Q: What surface does this nanobody cover on its target, a nucleotidyltransferase domain-containing protein from a Leptospiraceae bacterium?
The target sequence is MIIQEIQNIIYKKQDEIQILCQKYHIESLRIFGSAIRKDFTMNSDIDLLVEFKKEKIPGFIGFIKIQNEISKIFERHVDLNTPEDLHDFFKEKVNKEAERIYVAA
The starting nanobody is DVQLVESGGGVVQPGGSLRLSCVASGYTIRFFSRGWYRQAPGKEREKVAHIKFTDKIRYADSAKGRFTISRDESKNTVYLQMNSLRPEDTAAYYCRAWELSTGKSYWGQGTLVTVSS

The predicted pose of the binder on its target:
């Protein structure tokens, strides 16, 4: 369950999140980590798991740009992760706990 | 065409320290994410730490406070400083590099770490 502060941002910014995800061809966006486990602090990053539409994965500069833009929406640093970043055992744990905040139509 | 070579493993007593190195060669891996993994006999491989191409660092709970990942881009090298070693840290340690756009992963052949009294 997402902590209240972050739920409020998601609710307030849901249109901006949708526009950003459509612009960058994102298939799904999920939140995990401290914002779910309630060990979130003012210094915590927001951990997001992004999946891009097939053959729409950005290059390195593009990825950093997306991470920066979504960080502005959440008003704090977002650590944007791909499935490959979470490879192996951590991937299974994250898949079980992560909550969806965007899915393409 | 990317090759990773680990070094720095060995036998140490509990409480000791080791520094692992992973040198990358081949075409430019400047924008690769790097990580350390380990596999003890009879166990599944697990992540120990990573440093993403964005410079974000993460540690497994078992490593926090004892291990430090770092890199030297000029040498294409990533390090794992392991302090306060325990017998349960005994494993083969592998470095990994992975690329954002292709999803390709490259693995080293591993370096053995044995922590025993």
């Amino acid at each position: 369950m997402i902590i209240q502060e972050i739920q409020n941002i998601i609710y307030k910014k849901q249109d901006e999140i949708q526009i950003l995800c459509q612009k960058y061809h994102i298939e799904s966006l999920r939140i995990f980590g401290s914002a779910i486990r309630k060990d979130f602090t003012m210094n915590s990053d927001i951990d997001l798991l992004v999946e891009f539409k097939k053959e729409k994965i950005p290059g390195f500069i593009g990825f950093i740009k997306i991470q920066n833009e979504i960080s502005k929406i959440f008003e704090r640093h977002v650590d944007l992760n791909t499935p490959e970043d979470l490879h192996d055992f951590f991937k299974e744990k994250v898949n079980k706990e992560a909550e969806r905040i965007y899915v393409a139509a | 065409d990317v090759q990773l070579v680990e070094s720095g493993g060995g036998v140490v007593q509990p409480g000791g320290s080791l520094r692992l190195s992973c040198v990358a060669s081949g075409y430019t891996i400047r924008f690769f994410s790097r990580g350390w993994y380990r596999q003890a006999p009879g166990k599944e491989r697990e992540k120990v730490a990573h440093i993403k191409f964005t410079d974000k660092i993460r540690y497994a709970d078992s490593a926090k406070g004892r291990f430090t990942i770092s890199r030297d881009e000029s040498k294409n090298t990533v390090y794992l400083q392991m302090n306060s070693l325990r017998p349960e840290d005994t494993a083969a340690y592998y470095c990994r590099a992975w690329e954002l756009s292709t999803g390709k992963s490259y693995w080293g052949q591993g370096t053995l770490v044995t922590v025993s009294s």

A: It covers a hydrophobic patch around the target's Ile57, Phe60 and Phe63, and an acidic stretch including Asp45, Asp79, Glu84 and Asp85. Numbering is sequential along each chain, without an antibody scheme. All structures and binding effects here are computed, not measured.

Q: What does E99R do in the binder's CDR3?

A: Computed binding stays about level, so the starting design is kept. Glutamate and arginine both lie against the target's Phe60, suggesting that charge matters little here.

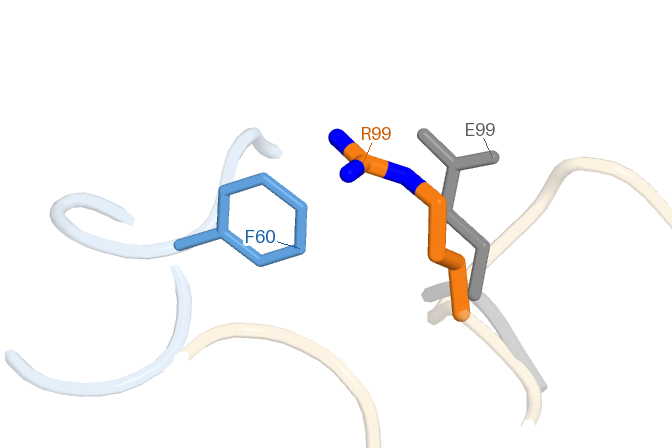
E99R beside the target's Phe60, with the old side chain gray, the new one orange and target residues blue. Each close-up shows one of several predicted models, with close polar atoms joined by dashes; the description keeps to bonds found in a majority of the models.

Q: What about H50K/S101F, in CDR2 and CDR3?

A: The variant ranks about the same and is not adopted. Lys50 hydrogen-bonds to the backbone of the target's Asp85, which histidine only grazed, and Phe101 spreads across the hydrophobic patch that serine skirted. The binder's Lys47 and Arg96 lose hydrogen bonds, perhaps offsetting those gains.

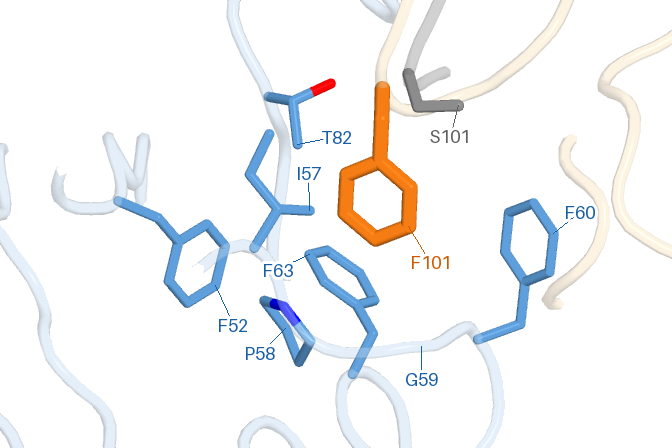
S101F with target residues including Ile57, Phe60 and Phe63, the old binder overlaid on the new pose.

Q: And R30I, in CDR1?

A: Predicted binding hardly moves, and arginine stays. Neither side chain makes lasting contact with the target.

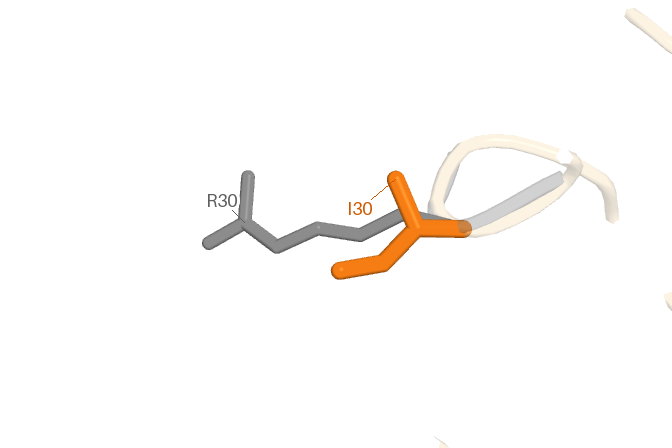
R30I, with no target residue close enough to draw.

Q: How does F53L/S105A fare?

A: It ranks higher and becomes the best design so far. In CDR2, Phe53 touched the target's Phe60, Phe63 and Ile64, while the smaller leucine keeps only Phe63. In CDR3, alanine gives up serine's faint contact with the target's Glu84. The binder's His50 gains a hydrogen bond to Asp85, so the nanobody may settle better, but neither substitution can be credited alone.

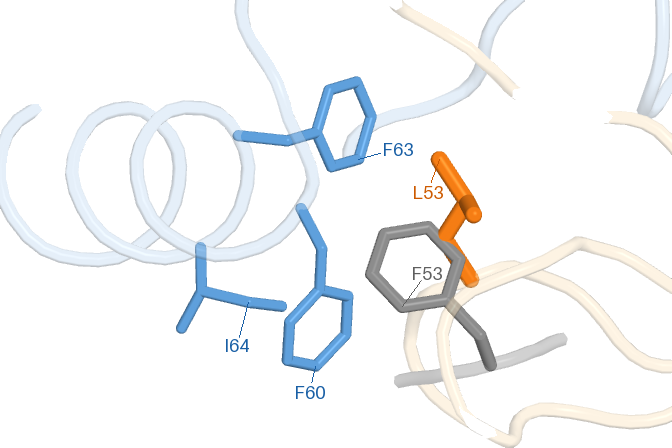
F53L with the target's Phe60, Phe63 and Ile64.

Q: What happens with K56R/W98H?

A: It is expected to be a far weaker binder and is dropped. Lys56 in CDR2 formed a salt bridge with the target's Asp79, and Trp98 in CDR3 rested against Glu84. The variant cannot be placed reliably, so its contacts offer no explanation.

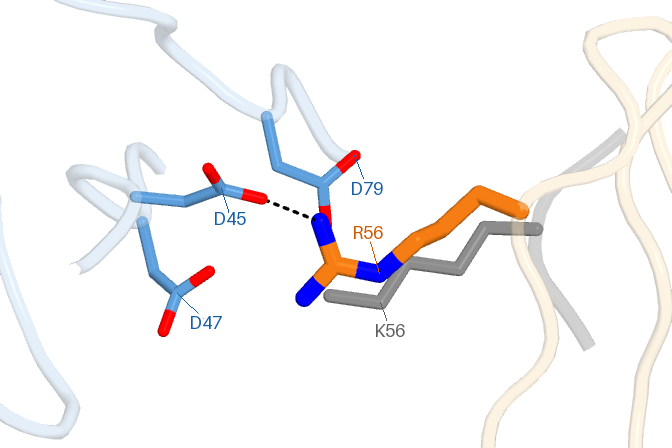
K56R with the target's Asp45, Asp47 and Asp79.

Q: And R58Y, in CDR2?

A: Computed binding goes down sharply, so arginine stays. Arg58 paired with the target's Asp79, hydrogen-bonded to Asn81 and touched Phe89. The new binding geometry is uncertain, but neutral tyrosine cannot supply that salt bridge.

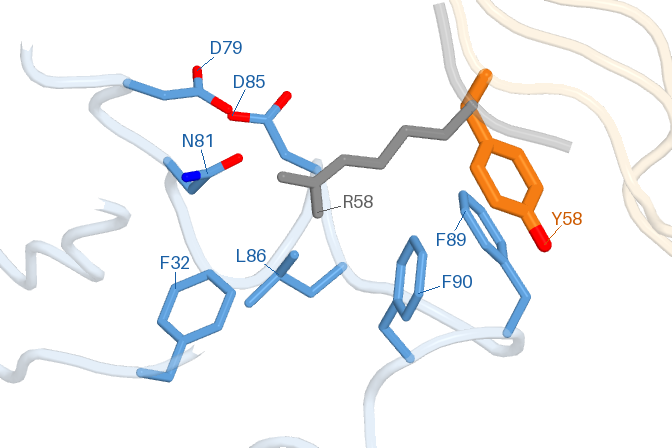
R58Y with target residues including Asp79, Asn81 and Phe89.

Q: What of R58K/S101T?

A: It is far inferior by the score and is set aside. Lysine keeps the salt bridge to the target's Asp79 but loses Asn81 and Phe89. Thr101 adds a hydrogen bond to the backbone of Pro58, which serine merely brushed. Arginine's broad, hydrogen-bonding tip may matter beyond its charge, though the paired substitution clouds that inference.

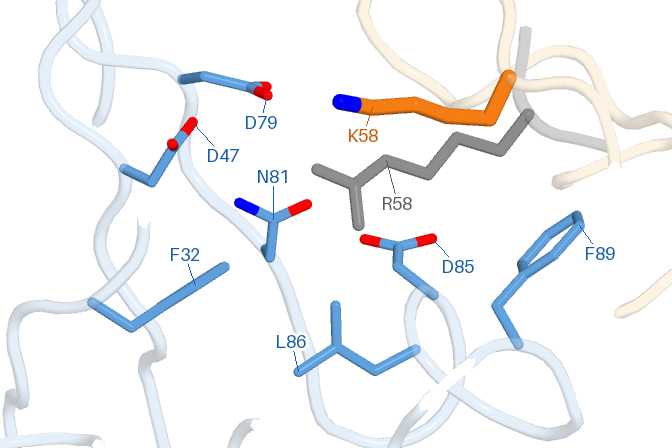
R58K with target residues including Asp79, Asn81 and Phe89.

Q: What does F31E do in CDR1?

A: It is predicted to diminish binding and is not kept. Phe31 lay against the target's Phe60, which glutamate scarcely reaches, and the binder's Leu53 loses Phe63. A carboxylate probably suits this oily patch poorly.

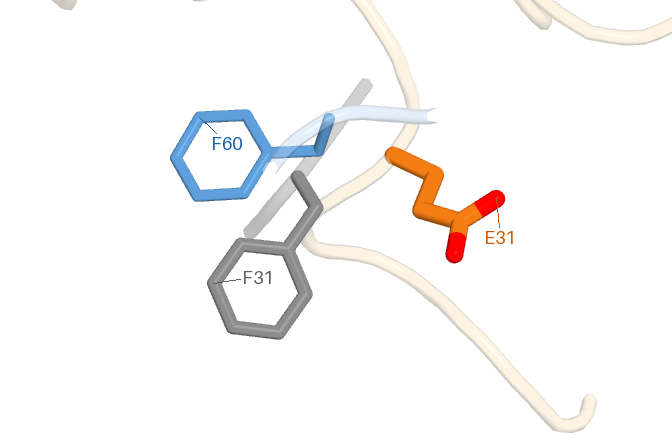
F31E beside the target's Phe60.

Q: And G103Q, in CDR3?

A: Computed binding goes up, making this the best design so far. Glycine had no stable contact, whereas glutamine reaches the target's Ile57, plausibly covering more of the hydrophobic patch's edge.

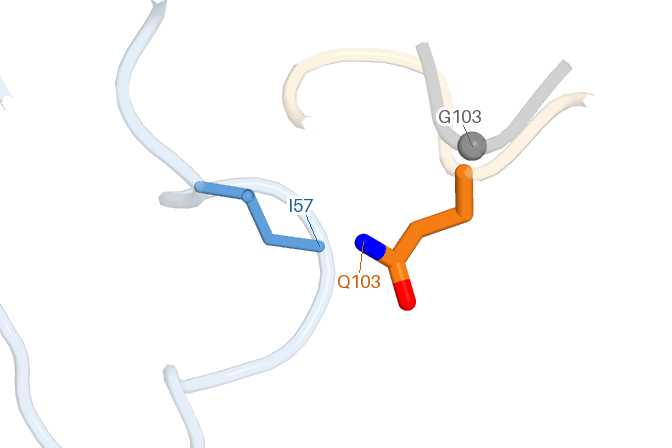
G103Q beside the target's Ile57.

Q: How does F31E fare with Gln103 present?

A: It ranks lower, and Phe31 stays. Glutamate now hydrogen-bonds to the backbone of the target's Phe60, but that apparently cannot replace the aromatic contact. The binder's Leu53 again loses Phe63.

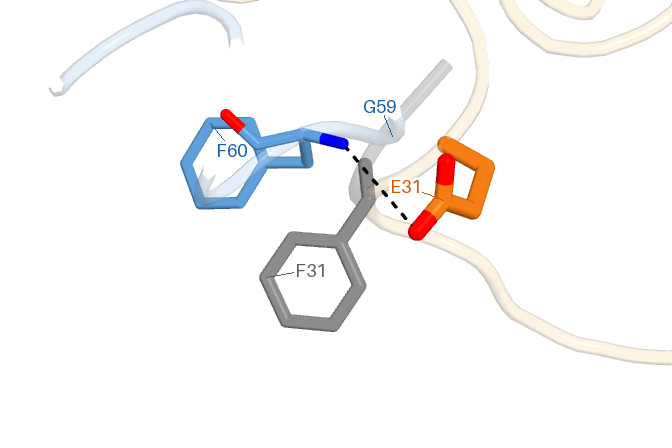
F31E with the target's Gly59 and Phe60.

Q: What about W98F?

A: This is predicted to boost binding, and it joins the best design so far. Both rings rest against the target's Glu84. Elsewhere, the binder's Lys47 and Lys52 gain hydrogen bonds to the backbones of His87 and Leu80 respectively, and Leu53 reaches Phe60. The smaller ring may let its neighbors seat better.

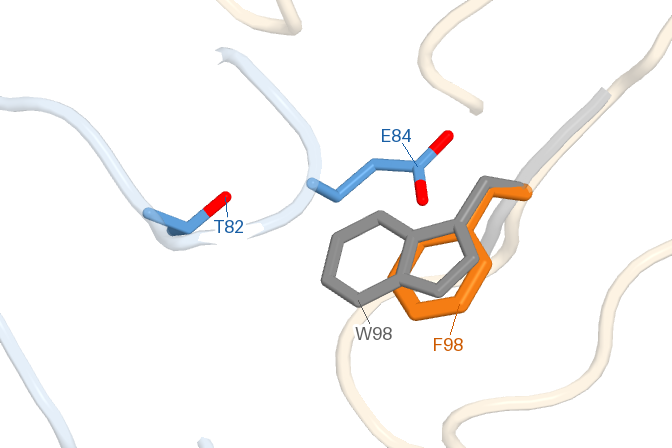
W98F with the target's Thr82 and Glu84.

Q: And R96L/F98R, both in CDR3?

A: The variant ranks far lower and is discarded. It removes the Arg96 salt bridge to the target's Glu84 and the ring lying against that same residue. No dependable arrangement is predicted, and either loss could be responsible.

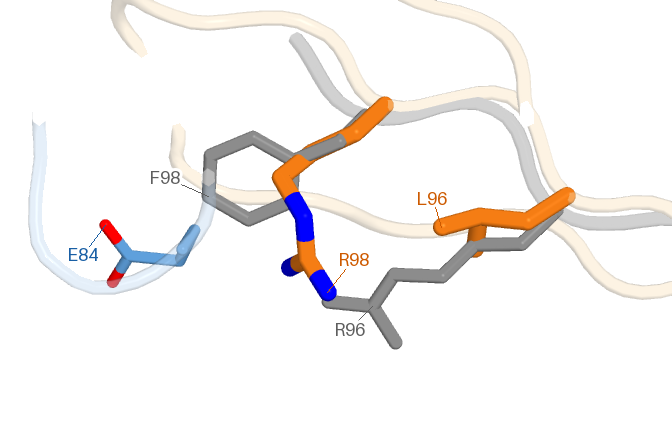
R96L/F98R beside the target's Glu84.

Q: What does K56N/F98S do?

A: Computed binding falls steeply, so neither is kept. Asn56 trades salt bridges with the target's Asp45 and Asp79 for a hydrogen bond to Asp79. Ser98 hydrogen-bonds to Glu84 in place of the ring contact. These small polar groups seem poor replacements for charge and bulk.

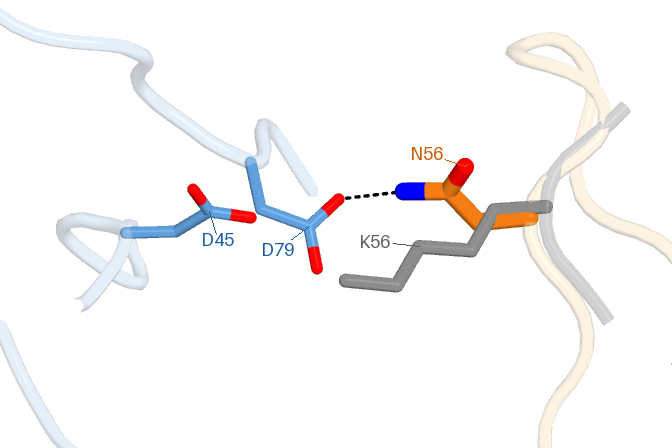
K56N with the target's Asp45 and Asp79.

Q: What about R30I on the best design so far?

A: Here it is inferior by the score, and arginine remains. Neither residue holds a contact with the target, so the contacts do not explain the drop.

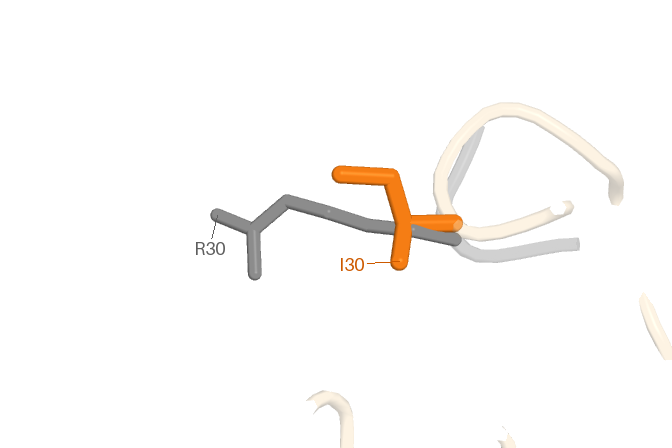
R30I, with no target residue within drawing range.

Q: And Y59F/L100N, in CDR2 and CDR3?

A: Predicted binding is essentially unchanged, and the pair is not adopted. Position 59 stays clear of the target either way. Asn100 exchanges leucine's contacts with the target's Ile57, Pro58 and Phe63 for a hydrogen bond to Pro58's backbone, possibly an even trade.

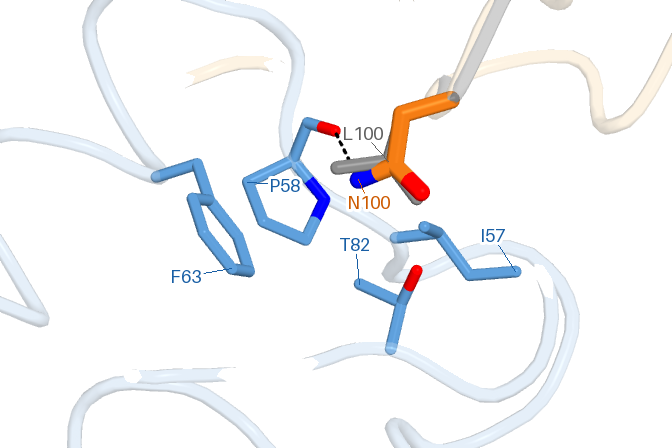
L100N with the target's Ile57, Pro58, Phe63 and Thr82.

Q: How does L53W fare?

A: A much weaker binder is expected, so leucine stays. Tryptophan keeps the target's Phe60 and reaches Ile64 but loses Phe63. The binder's framework Lys47 also shifts its contacts around Leu86 and His87, suggesting that the bulky ring displaces the nanobody.

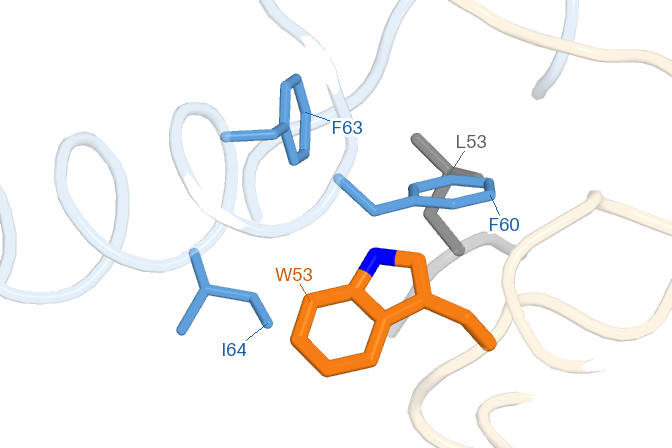
L53W with the target's Phe60, Phe63 and Ile64.

Q: What about S33P, in CDR1?

A: It is predicted to diminish binding greatly and is left out. Serine lightly touched the target's Glu84 and Asp85, while proline grazes only Asp85, and the binder's His50 loses Glu84. Proline's rigid ring and missing backbone hydrogen may distort the local structure.

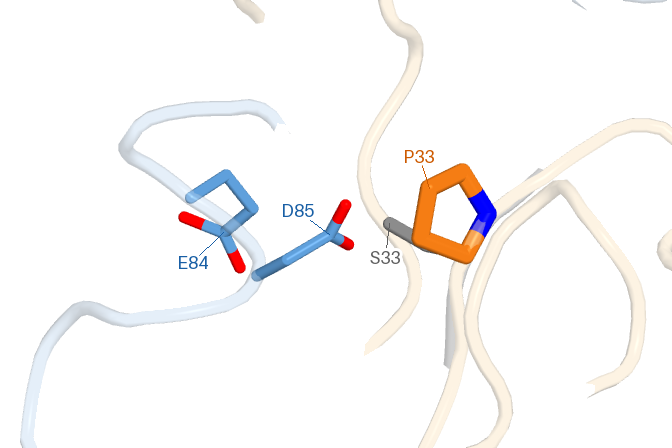
S33P with the target's Glu84 and Asp85.

Q: And F31I/L100H?

A: The pair ranks much lower and is not kept. Ile31 still meets the target's Phe60. His100 keeps Ile57 and Phe63 and swaps leucine's nonpolar contact with Pro58 for a hydrogen bond to its backbone. The binder's Lys47 shifts too, but these modest changes do not clearly explain so large a fall.

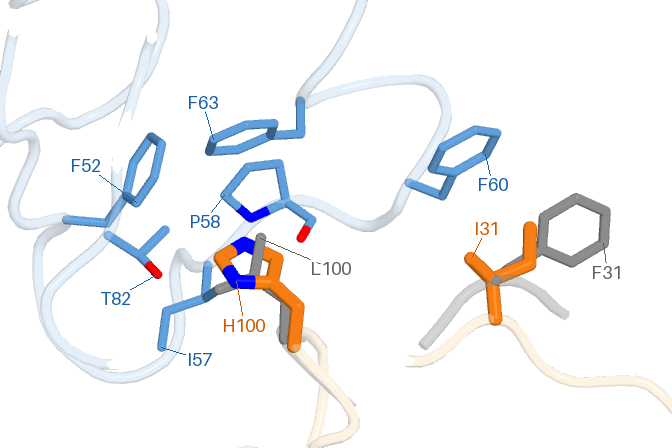
F31I/L100H with target residues including Ile57, Pro58, Phe60 and Phe63.

Q: Which design is best overall?

A: The one carrying F53L/W98F/G103Q/S105A, which ranks far higher than the start and has a confidently predicted interface.
Its sequence is DVQLVESGGGVVQPGGSLRLSCVASGYTIRFFSRGWYRQAPGKEREKVAHIKLTDKIRYADSAKGRFTISRDESKNTVYLQMNSLRPEDTAAYYCRAFELSTQKAYWGQGTLVTVSS

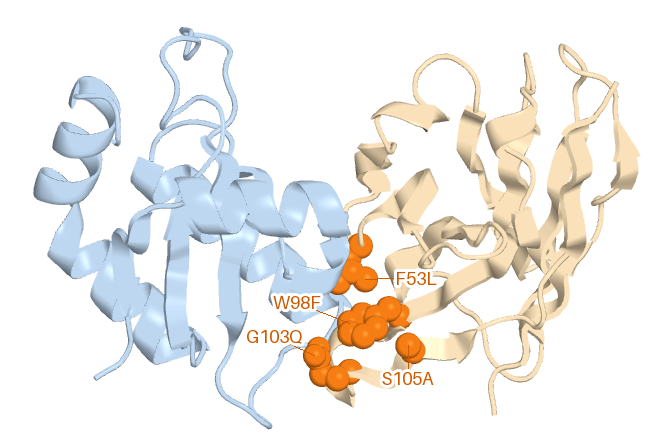
The final complex, with the target pale blue, the binder pale orange and side chains that differ from the start as orange spheres.

Q: What does this target want from a binder?

A: On the hydrophobic patch, the predictions favor the binder's Phe31 against Phe60, a moderately sized Leu53 against Phe60 and Phe63, and Gln103 reaching Ile57. Leu100 also covers this patch, though asparagine appears tolerated there.

On the acidic side, they favor positive partners: the binder's Lys52 and Lys56 at Asp79, Lys56 also at Asp45, and Arg96 at Glu84. Arg58 hydrogen-bonds to the target's Asn81, His50 to Asp85, and Lys47 to the backbone around Leu86. At binder position 98, phenylalanine is preferred to tryptophan.

They disfavor glutamate at binder position 31, proline at 33, tryptophan at 53, tyrosine at 58 and, in the improved design, isoleucine at 30. Replacing Lys56 or Arg96, or putting polar residues at 98, also looks risky, although those substitutions appear only in pairs.